# A nanobody against a putative molybdenum carrier protein

The target is a putative molybdenum carrier protein from Maridesulfovibrio sp., possibly one domain of it: MTIISGGQTGVDRGALDAAIEQGIPHRGWCPKGRKAEDGIIPARYNMYETTGWQYWIRTEKNVLDSDGTLVFPGKNKSKGTSLTIRLARKHGKPLAVVSLNSPDAAETVRAWIAANNIRTLNVAGPRESGEPGISLKTRELLGSLFTIRQVRKQHFQAATSGG

The starting nanobody, numbered sequentially rather than by an antibody scheme, is: QVQLVESGGGLVQAGGSLRLSCAASGSTFSSLAVGWYRQAPGKQRDFLAVIVSEDRTNYADSVKGRFTISRDNAKNTAYLQMNSLKVEDTAVYYCAAFKNMYNVMLYWGQGTQVTVSS

Structure prediction before any mutation:
Amino acid sequence: MTIISGGQTGVDRGALDAAIEQGIPHRGWCPKGRKAEDGIIPARYNMYETTGWQYWIRTEKNVLDSDGTLVFPGKNKSKGTSLTIRLARKHGKPLAVVSLNSPDAAETVRAWIAANNIRTLNVAGPRESGEPGISLKTRELLGSLFTIRQVRKQHFQAATSGG
Amino acid sequence: QVQLVESGGGLVQAGGSLRLSCAASGSTFSSLAVGWYRQAPGKQRDFLAVIVSEDRTNYADSVKGRFTISRDNAKNTAYLQMNSLKVEDTAVYYCAAFKNMYNVMLYWGQGTQVTVSS
Repeated sequence: MTIISGGQTGVDRGALDAAIEQGIPHRGWCPKGRKAEDGIIPARYNMYETTGWQYWIRTEKNVLDSDGTLVFPGKNKSKGTSLTIRLARKHGKPLAVVSLNSPDAAETVRAWIAANNIRTLNVAGPRESGEPGISLKTRELLGSLFTIRQVRKQHFQAATSGG
Repeated sequence: QVQLVESGGGLVQAGGSLRLSCAASGSTFSSLAVGWYRQAPGKQRDFLAVIVSEDRTNYADSVKGRFTISRDNAKNTAYLQMNSLKVEDTAVYYCAAFKNMYNVMLYWGQGTQVTVSS
């Protein structure tokens, strides 16, 4: 599993933080100058710059550079989130829109990832300023998925060598 | 609201076959992506197969070549044909449906027990 995002605050950053914390590979396209609403995207995030400053250019590249796109929407519609949805549909990529407030959100995401054989996951949603607290919610939900995956991988390897 | 009912589970000898059925109601069946999952005691629910259309299917590596998913839109039913069953296939089998791609609404059936004896 590899996590992709645009490096923006909010959902983007929460997804990258979850990946880093769990030792999962991450990357993504960001605008020229590593632009985000909170300034320059910190160097710890493995981001590749597009040739332009426009957010939509990196958004499309991230959709195309993934097996599927997962969107965590906020309470209000956001232009960036709506654009991501339109681009995933335009390019025929698997798309899931899942509320972080749903009690079955983690199970839904996990079931969807498996059903679509997603190995490179683009994660998108509102910026932190548009939905305060959404970065932490994203980080916690995705962290729970990666923790379970790591435990199963270690258990499987130990079981086969034990046999 | 989509409702799913599984059937066809039971006890079978290793090497045997079963066909599971998933009957759907409450939505246009042809628009659903339907999948099969299973859960053994103390384990997470694992993906087995999904059918989006007759030409669009996906299988977990662990069941490729042994399990076949299909659908009959006229009967609002999806099927899982399970061949060459092993004791390790013992689990509760769940049907799942994905209603649409914009707001993924995942619906589960109640499950059907499959027990494979040696």

Every structure and every effect on binding here comes from computation, not experiment.

## CDR3 and CDR2

Problem: Could L106D weaken the interaction with the target?

Solution: Yes, it is predicted to weaken it greatly. In the template, our best design so far, CDR3's Leu106 rests against target Thr108. With aspartate, no reliable complex emerges, perhaps because a negative charge replaces a nonpolar contact beside target Glu107. Leucine stays.

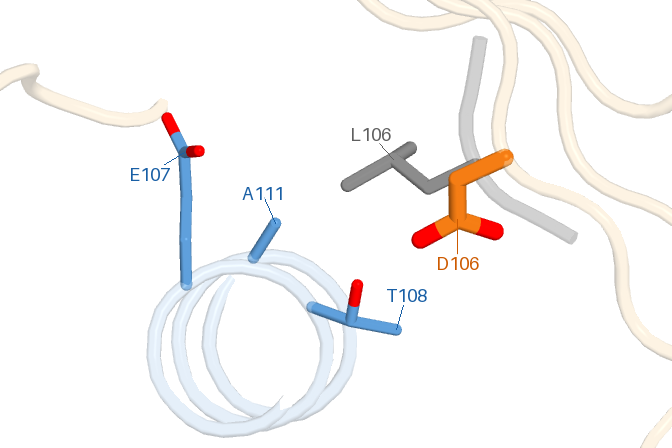
L106D is overlaid on the template's pose near target Glu107, Thr108 and Ala111, with the old side chain gray, the new orange and target residues blue. Throughout, dashed lines are the polar contacts of just the one model drawn; only those that persist from model to model count as bonds in the text.

Problem: What does V52T do to the interaction?

Solution: It tightens the modelled interaction. Neither valine nor the similarly sized, more polar threonine holds a steady contact from this CDR2 position. Framework Trp108 gains a hydrogen bond to target Glu107, but the local contacts leave the improvement unexplained. This mutant becomes the template.

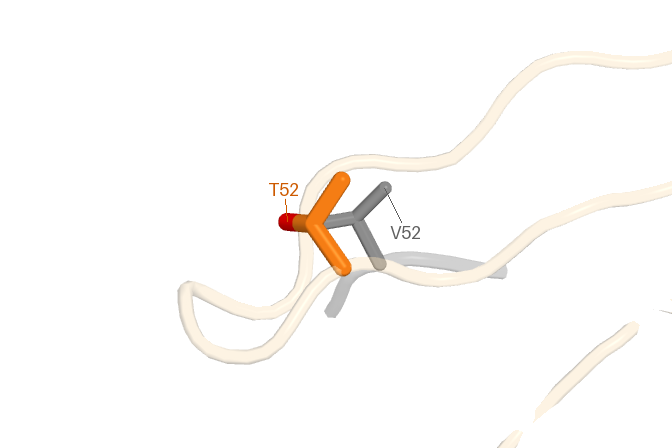
V52T is shown with no target residue near enough to draw.

Problem: Can we order N58Y, N103W and L106I together without worrying about losing binding?

Solution: No, predicted binding drops sharply. In the template, CDR2's Asn58 hydrogen-bonds to the backbone of target Ala115, Asn103 grazes target Val97, and Leu106 meets target Thr108. The mutant finds no dependable pose. Larger rings or altered branching might disturb the fit, but we cannot single out a replacement. We keep none.

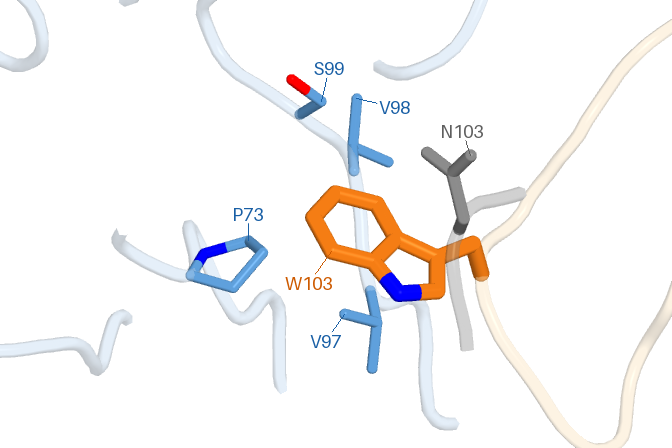
N103W is overlaid on the template's pose near target Pro73, Val97, Val98 and Ser99.

## CDR3 between the target's helices and strand

Problem: Does F98V with N103Q hurt or help binding?

Solution: It hurts badly in the prediction. The binder's Phe98 lies against Ala111, Trp112 and Ala115 of a target helix, while Asn103 hardly reaches target Val97. The mutant cannot be placed with confidence. Valine may be too small to cover the ring's patch, although glutamine could share the blame. The template stands.

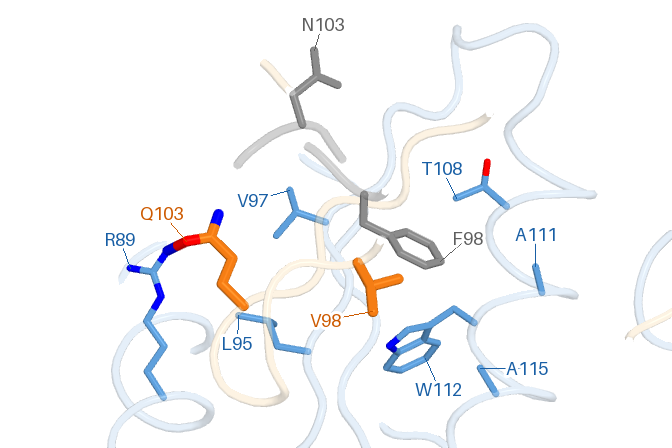
F98V and N103Q are shown with target residues including Val97, Ala111, Trp112 and Ala115.

Problem: Would Y102E be worth keeping for binding?

Solution: No, computed binding declines. The binder's Tyr102 touches target Ile85 and Arg89 and hydrogen-bonds to the arginine. Glutamate keeps contact with Arg89 and forms a salt bridge, but gives up Ile85. The binder's Phe98 also leaves target Ala111, and Trp108 loses its bond to target Glu107. In this template, the charge pair apparently cannot repay those losses, so tyrosine stays.

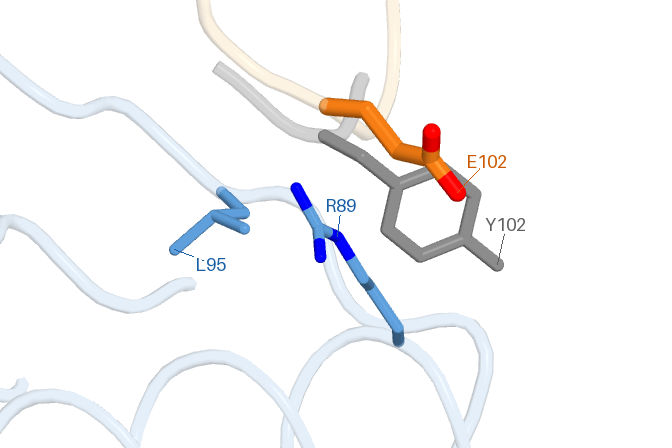
Y102E is shown near target Arg89 and Leu95, with the old binder laid onto the new pose.

Problem: After F98V, Y102L and N103Y together, does binding go down?

Solution: Yes, it is expected to fall steeply. No trustworthy pose remains. The mutant removes the Phe98 ring from the target helix and the Tyr102 hydroxyl from beside target Arg89, while enlarging residue 103 near target Val97. F98V is again a suspect, but again has company. We discard all three.

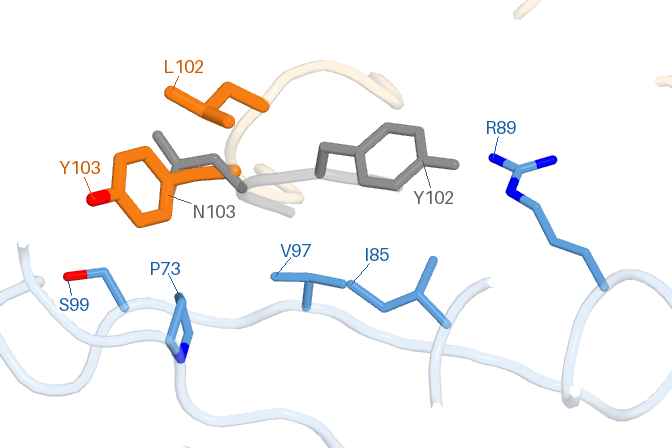
Y102L and N103Y are overlaid on the template's pose near target Ile85, Arg89 and Val97.

Problem: Could V104P weaken the interaction?

Solution: Unlikely; it should strengthen it greatly, by the prediction. The binder's Val104 contacts target Ala96, Val97 and Thr108, with a backbone hydrogen bond to Val97. Proline, lacking an amide hydrogen, keeps only Ala96 and Thr108.

The pose shifts: framework Tyr37 moves its packing and hydrogen bond from target Ala111 to Glu107, bonding to the backbone, and framework Phe47 trades target Ala115 for Arg110. Proline may stiffen CDR3 in a shape that seats the binder better. We adopt it.

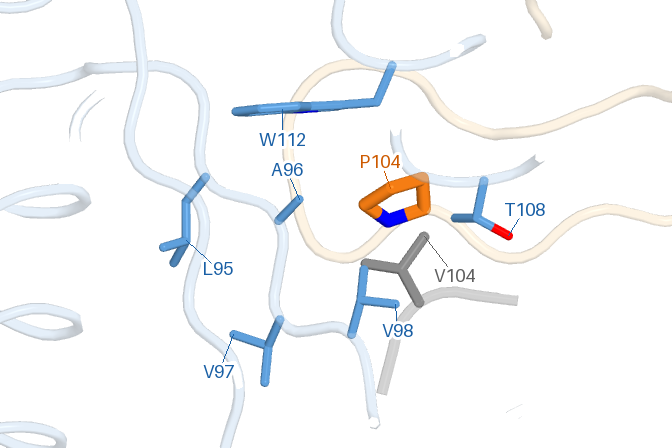
V104P is shown with target residues including Ala96, Val97 and Thr108.

Problem: What does K99H with Y102E do to the interaction?

Solution: The pair tightens it in the model. Neither Lys99 nor His99 steadily contacts the target. Glu102 retains tyrosine's current contacts with target Arg89 and Leu95, adding a salt bridge to Arg89 and a backbone hydrogen bond to Val97. The pose shifts, and Phe47 leaves target Ala111.

Why does glutamate fare differently now? Pro104 may position it better, or His99 may contribute; we cannot separate them. Both replacements enter the template.

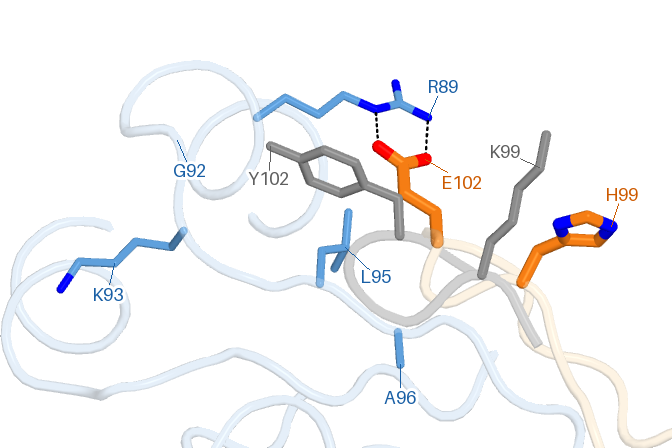
Y102E and K99H are shown with target residues including Arg89, Leu95 and Ala96.

Problem: Can we safely order F98P with E102S?

Solution: No, binding likely drops a long way, as no convincing complex is predicted. Proline removes the Phe98 ring from target Ala111, Trp112 and Ala115 and constrains the backbone, while serine cannot form Glu102's salt bridge to target Arg89. Either could matter, and neither is kept.

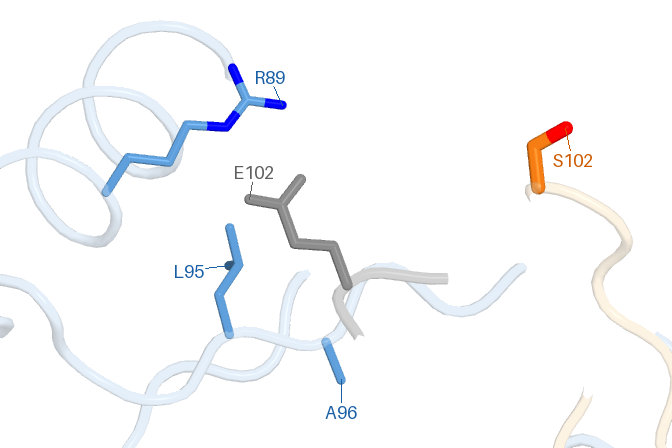
E102S is overlaid on the template's pose near target Arg89, Leu95 and Ala96.

Problem: Does E102S alone hurt or help?

Solution: It hurts predicted binding severely. Ser102 makes a hydrogen bond with target Arg89 involving the backbone, but the salt bridge, Leu95 contact and Val97 bond disappear. The binder shifts: Tyr37 returns from target Glu107 to Ala111, Trp108 also meets Ala111, and Phe47 leaves target Arg110. Glutamate's reach and charge seem to anchor this template's pose, so it stays.

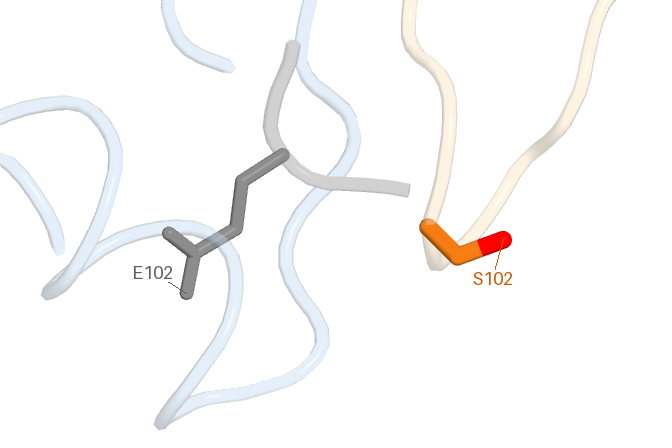
E102S is shown with the old binder laid onto the new pose and no target residue close enough to draw.

## The three loops along the helix and strand

Problem: Would A33V, M101T and N103Y together be worth keeping?

Solution: Yes, computed binding improves. In CDR1, Val33 reaches target Ala115, where alanine has no steady contact, although Phe98 loses its own hold there. Tyr103 lies against target Val97, which asparagine only brushes. Thr101, like methionine, scarcely touches target Leu95. Added nonpolar contact plausibly helps, though no single replacement can claim the credit. All three join the template.

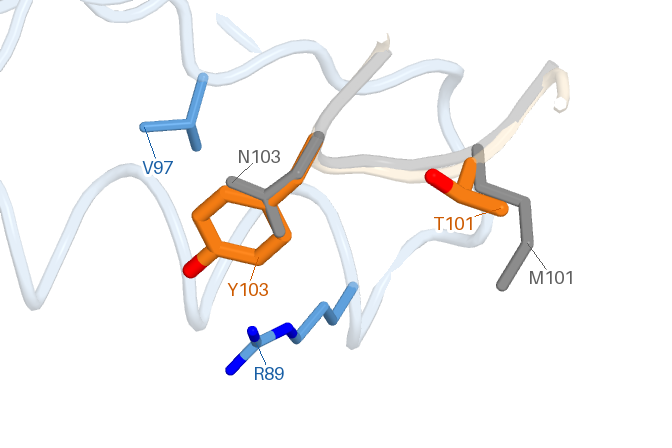
N103Y and M101T are shown near target Arg89 and Val97.

Problem: After F98L, E102G and Y103F, does binding go down?

Solution: Yes, the predicted fall is large. Leu98 still meets target Ala111 and Trp112, and Phe103 still meets target Val97. Gly102 keeps the backbone bond to Val97 but has no side chain for target Arg89 or Leu95. Tyr37 also loses its bond to target Glu107, and Asn58 lets go of target Ala114. The serine mutant makes losing glutamate the likeliest cause, though it is not isolated here. The template is unchanged.

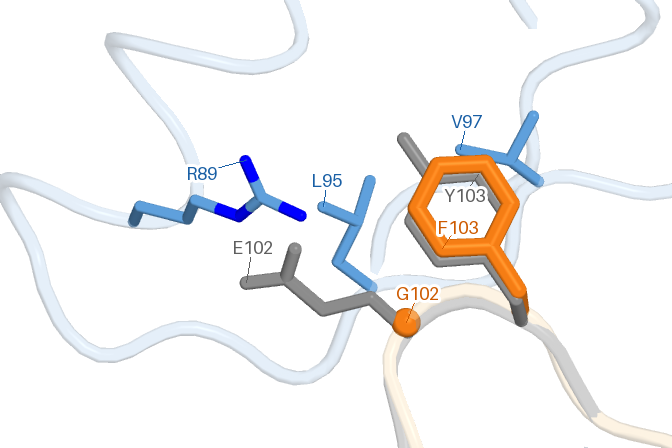
E102G and Y103F are shown near target Arg89, Leu95 and Val97.

Problem: Could V50Y, N100K and E102N together weaken the interaction?

Solution: Yes, they are expected to weaken it greatly. CDR2's Val50 touches target Ala114 and Ala115; tyrosine keeps only Ala114, adding a bond to its backbone. Lys100 loses asparagine's hydrogen bond to target Asn116. Neutral Asn102 keeps target Leu95 and Val97 but loses Arg89.

Elsewhere, Tyr37's bond to target Glu107 breaks, Phe47 leaves target Ala114, and Thr52 leaves target Ala115. Crowding and the missing salt bridge may both contribute. We keep none.

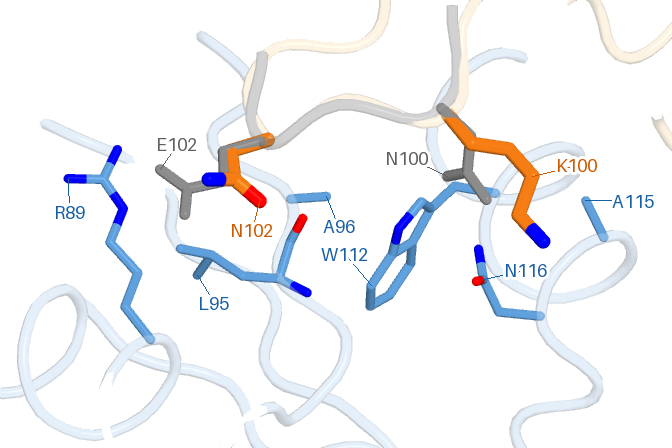
E102N and N100K are shown with target residues including Arg89, Leu95, Ala115 and Asn116.

Problem: What does T52F do to the interaction?

Solution: It loosens the modelled interaction drastically. The binder's Thr52 now touches target Ala115, and phenylalanine reaches Ala114 as well. But the pose shifts, parting Val33 from target Ala115 and Phe47 from target Arg110, and breaking Tyr37's bond to target Glu107. The ring seems too bulky for this close approach to the helix. Threonine stays.

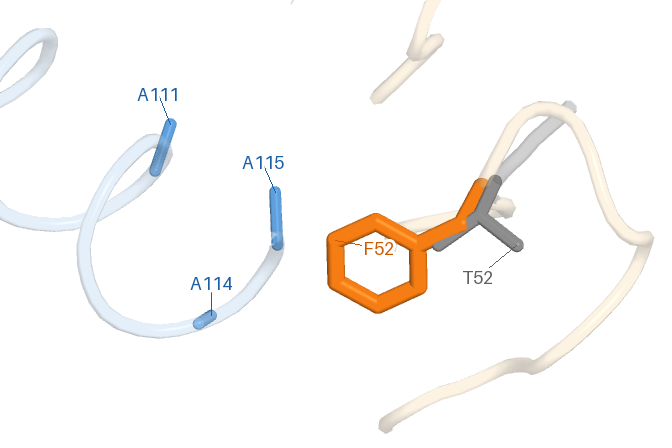
T52F is shown near target Ala111, Ala114 and Ala115, with the old binder laid onto the new pose.

Problem: Can we order P104V without worrying about losing binding?

Solution: No, predicted binding drops. Valine touches target Ala96 and Thr108 just as proline does, without recovering its old bond to Val97. Trp108 gains packing against target Asp104, but Val33, Phe98 and Asn100 lose target Ala115, Trp112 and Asn116, respectively. This supports the inference that proline works through loop shape, and we keep it.

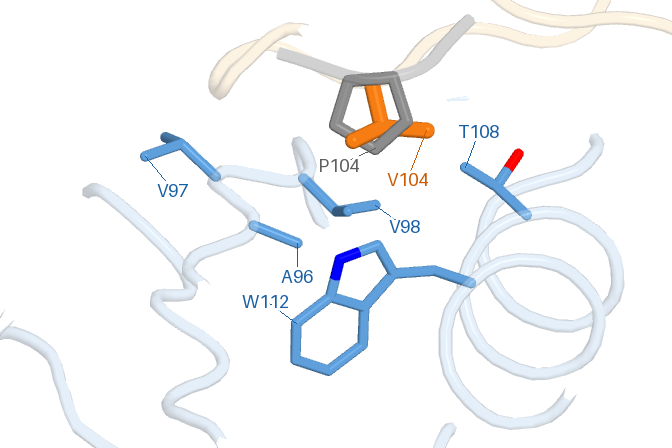
P104V is shown with target residues including Ala96, Val97, Thr108 and Trp112.

## The whole interface

The best design carries A33V, V52T, K99H, M101T, Y102E, N103Y and V104P. It has a confidently modelled interface and is predicted to bind far better than the start.

Its sequence is: QVQLVESGGGLVQAGGSLRLSCAASGSTFSSLVVGWYRQAPGKQRDFLAVITSEDRTNYADSVKGRFTISRDNAKNTAYLQMNSLKVEDTAVYYCAAFHNTEYPMLYWGQGTQVTVSS

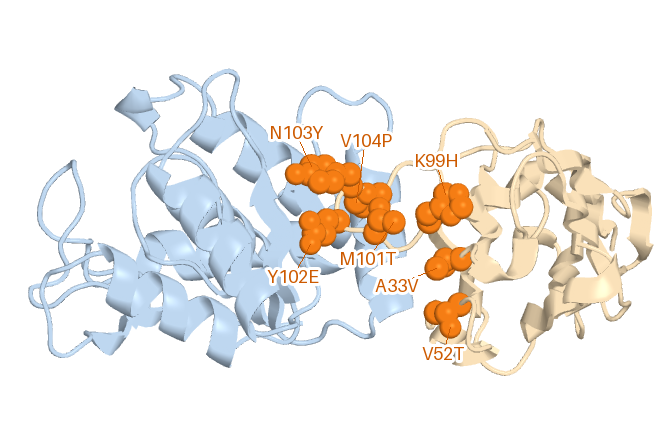
The final complex shows the target in pale blue, the binder in pale orange and the changed side chains as orange spheres.

Along the target's strand, the predictions favor a CDR3 with proline at 104 against Ala96 and, in that setting, glutamate at 102, pairing with Arg89 while its backbone bonds to Val97. An aromatic residue at 103 covers Val97, though its separate benefit is untested.

Along the target's helix, they favor keeping Phe98 on Ala111 and Trp112, Leu106 on Thr108, and compact side chains at 33, 50 and 52 around Ala114 and Ala115. The binder's Tyr37, Asn58, Asn100 and Trp108 supply hydrogen bonds, and Phe47 adds packing.

They disfavor aspartate at 106, a bulky ring at 52, and a short, neutral side chain at 102. Replacing Phe98 also looks risky, although it is never tested alone.